Designing a minibinder against a Streptomyces DsbA family protein

Target sequence: MSDTDPARPVLDVWCALQCPDCRTALADLRALRDRFGDALEIRLRHFPLERHRHAHAAAQAAEEALAQGQGWPYAEAVLARTGELAERGELLLVEIARELGLDAEEMDTALIDGRHILIVDADQAEGKAIGVTGTPTYVIGGERLDGGKSQEGLRARIEEIAARLLDGRS

Starting binder: MEEKREEIRKEILELFKKLAKKEGYPEELIEFFNFQLDKAFERENYEEKGLKLLERLKSKGSPKVLLKRYYNALRLMRRR

In silico complex, binder last:
Amino acid sequence: MSDTDPARPVLDVWCALQCPDCRTALADLRALRDRFGDALEIRLRHFPLERHRHAHAAAQAAEEALAQGQGWPYAEAVLARTGELAERGELLLVEIARELGLDAEEMDTALIDGRHILIVDADQAEGKAIGVTGTPTYVIGGERLDGGKSQEGLRARIEEIAARLLDGRS
Amino acid sequence: MEEKREEIRKEILELFKKLAKKEGYPEELIEFFNFQLDKAFERENYEEKGLKLLERLKSKGSPKVLLKRYYNALRLMRRR
């Protein structure tokens, strides 16, 4: 298989893990997974917001959790506790890893040795370059959909684009 | 304050270099680590985190895992 072969559609979700609106978006992401299953890849893209003290560390933790096989479950667990994250920071990030059965010591090491800083920074830079100004922001089929305070109609539009892309695969 | 920060960073880098060369990792891993270490040391609590990292690098068994995981991060970054 060459790298140029058609691949399954990808929904990029530009997200800050300290953002309550990203937490709210989880219901729509669940609905999309229920409808499309493995036919649609839902990919976490990092866009930590400067006003969120621990969002960059949370993004790094999510990358480590992904490397350990549980990217979205980890990200969802962090989003469920945004208030606690604001207060406890990296201690919570390591605790969540432990609660999920991840290697919490390795998570702690990843938060001190910088291994995921560049991946997070690269995502943020790309998000800025394509016009992301808030979270969540969705990108699928070349279309950017801003899901900040209002997500009315966005899931339906995402479903329409995903269905079109899937119908076009040979 | 900056002198102590630089002393801790240099000690970490030298130990990482030694371990990476011993385990046969390419020079690119050392360069990647050095670049990310600089960024990590721009954040608060660098002394506490730096000393903790040194301790991890000196412990039996942990350096091999850390090097392997760091190399995996380099490979993932290349593919992005």

All structures and outcomes here are computed predictions, and none has been confirmed by experiment.

Problem: How does the starting binder fare with K52E + R69M, in helices 3 and 4?

Solution: It ranks far worse, with no reliable pose. K52 forms a salt bridge with target D108, and R69 with target E64. Reversing one charge and removing the other probably suits these acidic partners poorly.

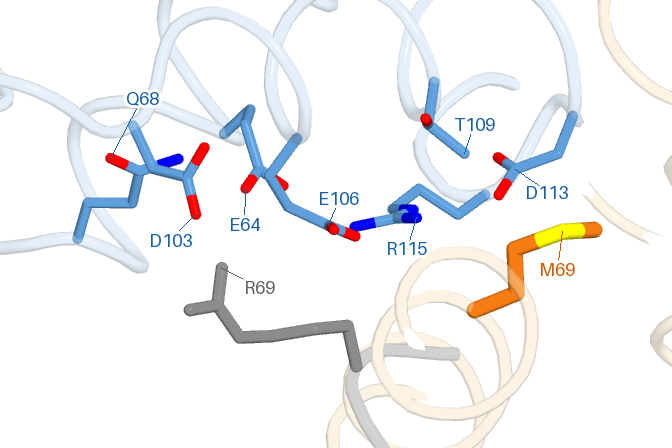
R69M overlaid on the earlier pose near target E64, E106 and R115, with the old side chain gray, the new orange and target residues blue. Throughout, dashed lines are the polar contacts of just the one model drawn; the description keeps to bonds found in a majority of the models.

Problem: What does Q36L + L53I do in helices 2 and 3?

Solution: The pair is predicted to impair binding severely, leaving the pose uncertain. Q36 hydrogen-bonds to the target backbone at G114, R115, I117 and L118, which a leucine side chain cannot do. The swap at L53, against target I112 and D113, may also contribute.

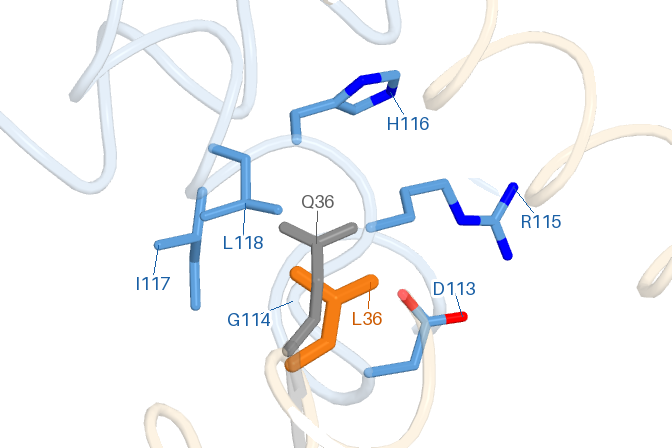
Q36L beside target residues D113 to L118.

Problem: How does L53M + Y70W, in helices 3 and 4, compare?

Solution: It ranks worse. M53 still touches target I112 and D113, and W70, like the tyrosine, hydrogen-bonds to D113 and lies against R115. However, binder Q36 loses part of its hold, perhaps because the larger ring disturbs the fit.

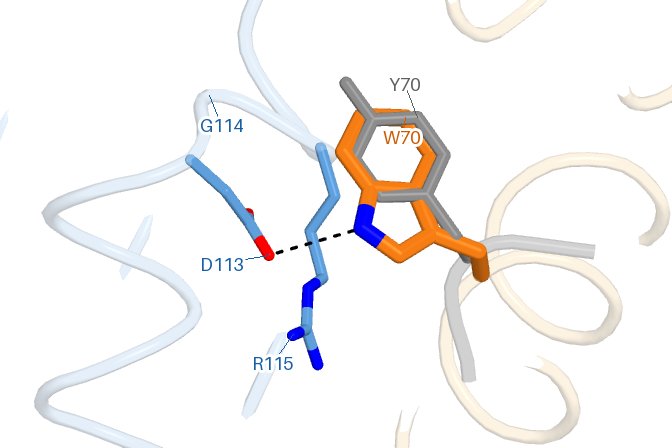
Y70W with target D113, G114 and R115.

Problem: What follows from R56A + R80M, in helix 3 and at the binder's tail?

Solution: The predicted loss is large, and no dependable pose emerges. R56 bonds to target E105, D108 and T109, while R80 pairs with target E63 and D123. Neither replacement offers a charge or a side-chain hydrogen-bond donor, a likely cause.

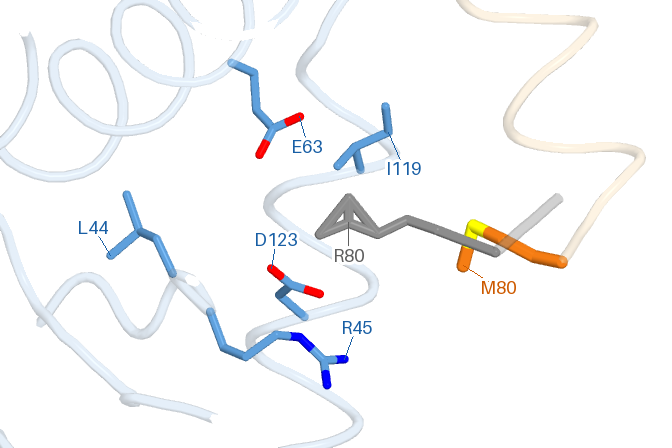
R80M overlaid on the earlier pose near target R45, E63 and D123.

Problem: What is the effect of A40Y + R69M, in helices 2 and 4?

Solution: These swaps are predicted to diminish binding. Y40 reaches the backbone of target I112, which alanine only grazes, but M69 gives up the salt bridge to target E64. The pose shifts and binder Q36 loses contacts, possibly outweighing the new bond.

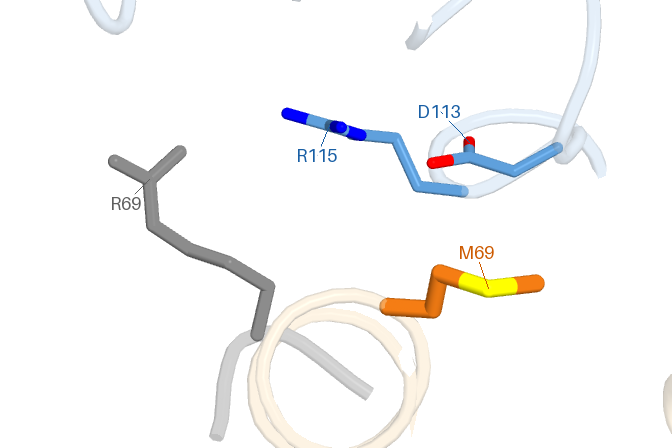
R69M near target D113 and R115, with the old binder overlaid on the new pose.

Problem: How does F32L + F35M, both in helix 2, fare?

Solution: It ranks far worse and cannot be placed confidently. Both phenylalanines rest on target L118. Their replacements remain hydrophobic, so shape may matter here, though the trial does not separate the positions.

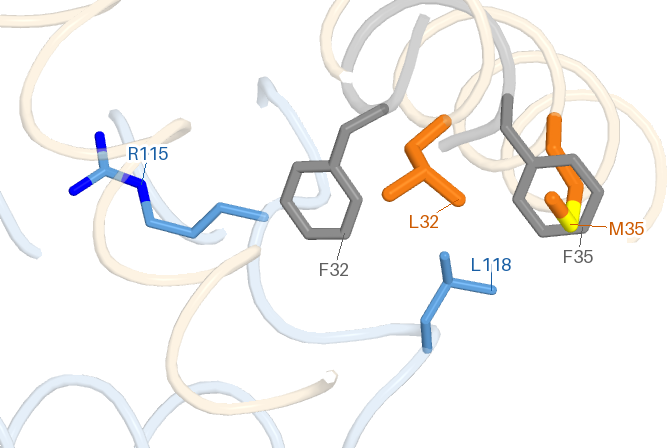
F32L + F35M near target R115 and L118.

Problem: What happens with K4V + L53I, in helices 1 and 3?

Solution: A large loss is predicted. Position 4 has no stable target contact either way, and I53 keeps leucine's partners, target I112 and D113. Binder Q36 loosens somewhat, but the contacts do not explain so steep a drop.

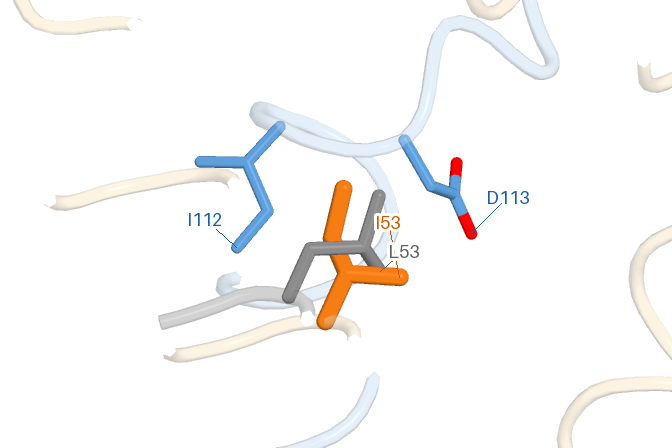
L53I against target I112 and D113.

Problem: Where does F35T + Y70T, in helices 2 and 4, rank?

Solution: It ranks far worse, without a trustworthy pose. F35 covers target L118, and Y70 meets target D113 and R115. Threonine is short and favors helices poorly, so the pair may weaken both packing and fold.

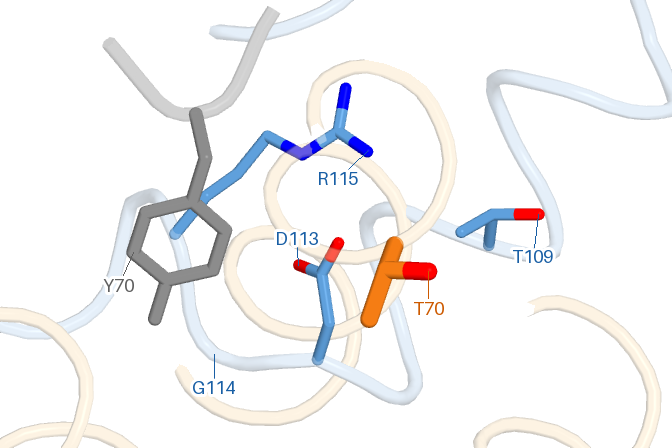
Y70T overlaid on the earlier pose near target D113, G114 and R115.

Problem: What does A40F + L76P do in helices 2 and 4?

Solution: It is predicted to impair binding greatly. F40 and P76 settle against target I117 and I119 respectively, closer than the old residues, yet binder Q36 loses contacts. Proline may distort helix 4, and the new ring may crowd the interface.

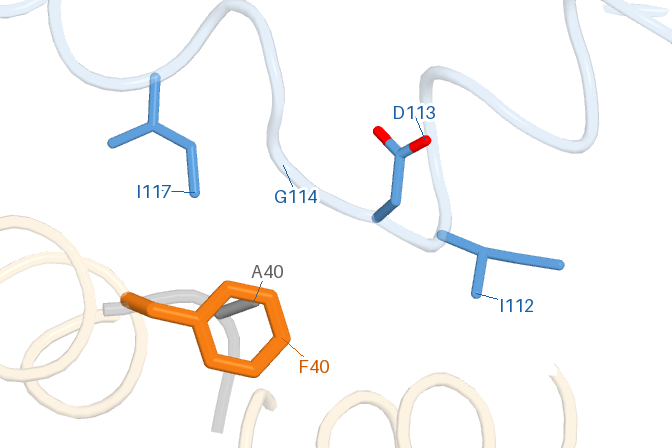
A40F near target I112, G114 and I117.

Problem: What does A40K + L76K do at those same positions?

Solution: It is predicted to improve binding and becomes the best design so far. Where the old residues make only glancing contact, K40 hydrogen-bonds to the backbone of target L111 and lies along G114 and I117, while K76 pairs with target E63 and rests on I119. Lysine plausibly suits both sites by combining a flexible hydrocarbon stem with a charged tip.

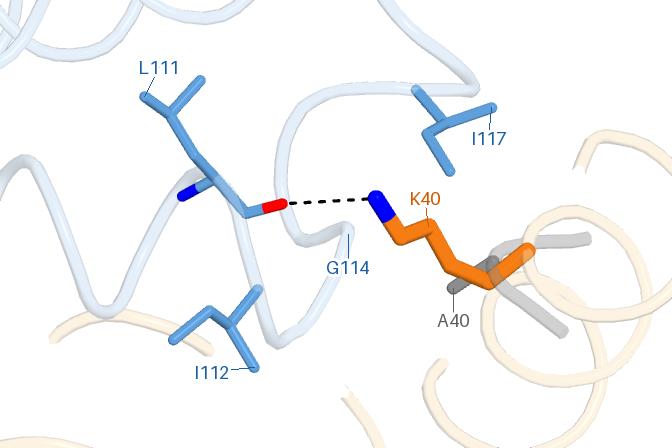
A40K near target L111, G114 and I117.

Problem: With both lysines carried forward, how does Y46H + K49N in helix 3 compare?

Solution: It ranks about the same and is not kept. Y46's hydrogen bond to the backbone of target I112 disappears, as does K49's salt bridge with target E90. Binder K40 picks up a bond to I112, which may compensate.

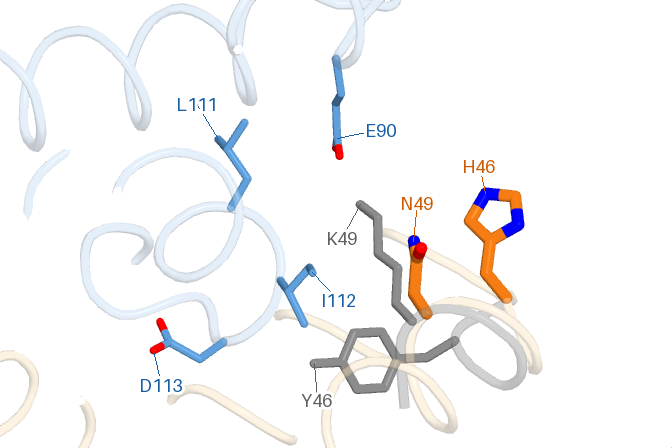
Y46H + K49N near target E90 and I112.

Problem: What comes of Q36L + K49W, in helices 2 and 3?

Solution: The variant ranks far worse. L36 retains contact with target L118 but loses glutamine's backbone hydrogen bonds, and W49 makes no lasting contact. Since losing the bridge to target E90 is tolerated in the previous trial, Q36L is the likelier cause.

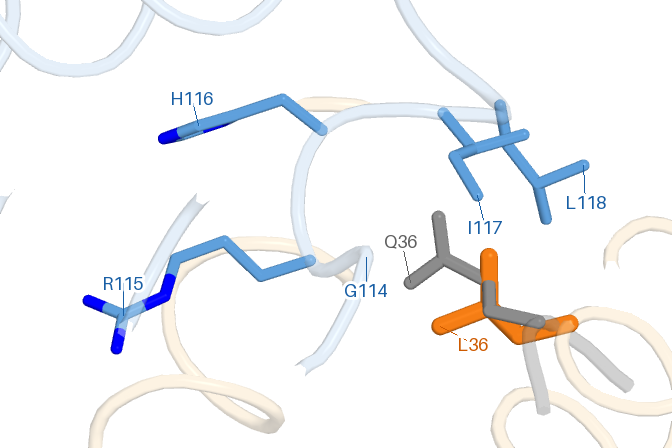
Q36L beside target G114, R115, I117 and L118.

Problem: How does Q36K + Y70I, in helices 2 and 4, fare?

Solution: Predicted binding is essentially unchanged, and neither swap is kept. K36 preserves the packing on target G114, R115 and L118 and bonds to the backbone of D113, while I70 only touches D113. This suggests that position 36 needs a hydrogen-bond donor, though not necessarily glutamine.

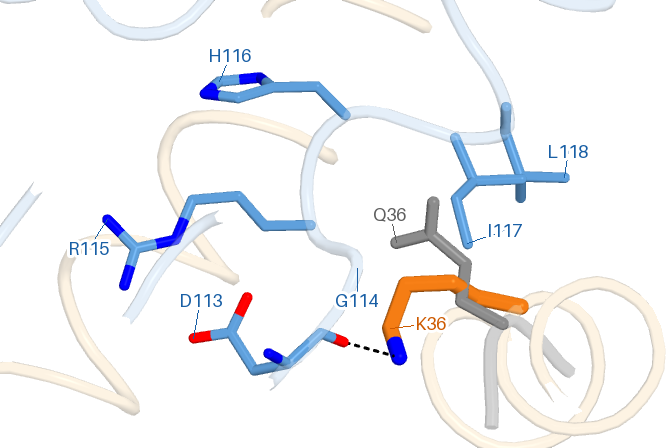
Q36K beside target residues D113 to L118.

Problem: What is the effect of R43M + R56K, in helices 2 and 3?

Solution: The pair is predicted to boost binding and is carried forward. M43 stays against target H56 but drops arginine's hydrogen bond to it and salt bridge with D121. K56 loses the bridge to target D108, keeps the hydrogen bond to T109 and now nestles against that residue. Closer packing may help, but the contacts do not clearly explain the gain.

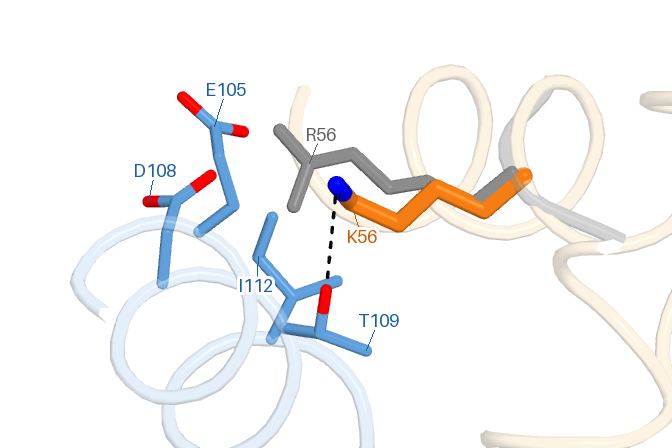
R56K near target D108, T109 and I112.

Problem: How does Y46R + K76Q, in helices 3 and 4, compare with the best design so far?

Solution: It ranks worse. R46 loses tyrosine's packing and backbone bond at target I112. The neutral Q76 cannot form the salt bridge with target E63 and only brushes I119. Binder R80 takes up both partners, apparently without making up the difference.

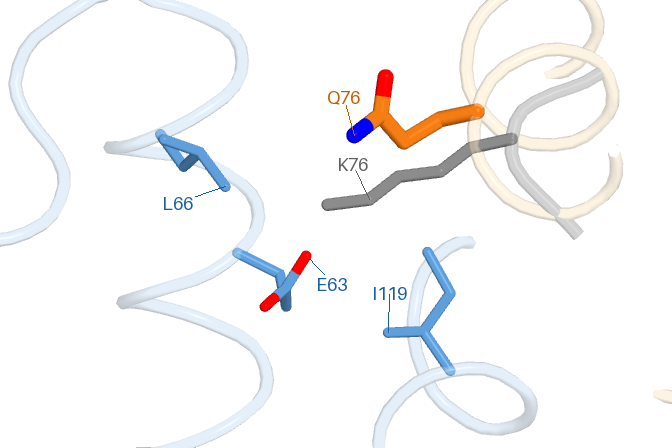
K76Q near target E63, L66 and I119.

Problem: What happens with F35A + Y70H, in helices 2 and 4?

Solution: The ranking holds about level, and the swaps are not adopted. A35 nearly loses touch with target L118, while H70 maintains a hydrogen bond to target D113 and contact with R115. A large ring at 35 therefore seems dispensable in this design.

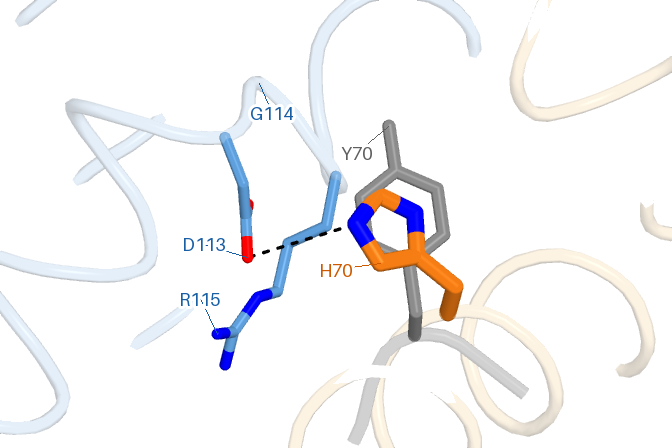
Y70H with target D113, G114 and R115.

The best design overall carries A40K + R43M + R56K + L76K, ranks better than the start and has a confidently predicted interface.

Final binder: MEEKREEIRKEILELFKKLAKKEGYPEELIEFFNFQLDKKFEMENYEEKGLKLLEKLKSKGSPKVLLKRYYNALRKMRRR

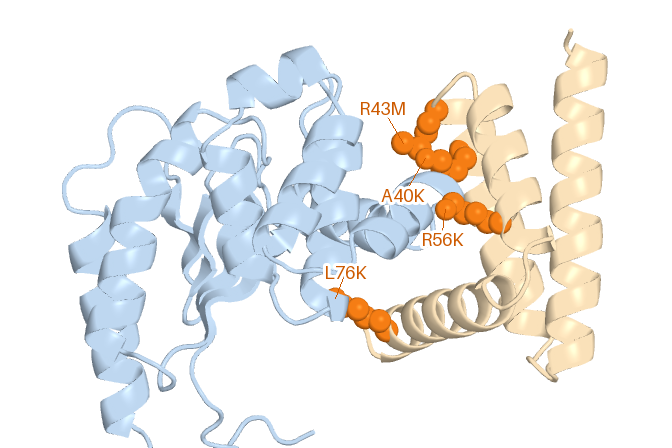
The final complex, with the target pale blue, the binder pale orange and the changed side chains as orange spheres.

The predictions favor a binder that grips the target's stretch from L111 to I119 through backbone hydrogen bonds and close packing. On the binder, that means a donor such as glutamine or lysine at 36, lysine at 40, and phenylalanine retained at 32 beside target L118. They also favor positive side chains facing the acidic surroundings, with K76 at target E63, R80 at D123 and E126, R69 near E106 and K56 bonding to T109. Methionine at 43 suits target H56, and leucine remains the preferred choice at 53. Positions 35, 46, 49 and 70 tolerate some substitutions.

Swaps to avoid include leucine at 36, aromatic rings at 40, isoleucine at 53, proline at 76 and removal of the positive charge at 52, 56, 69, 76 or 80. Each appears only in variants that rank worse, although every trial pairs its swaps, so individual blame remains an inference.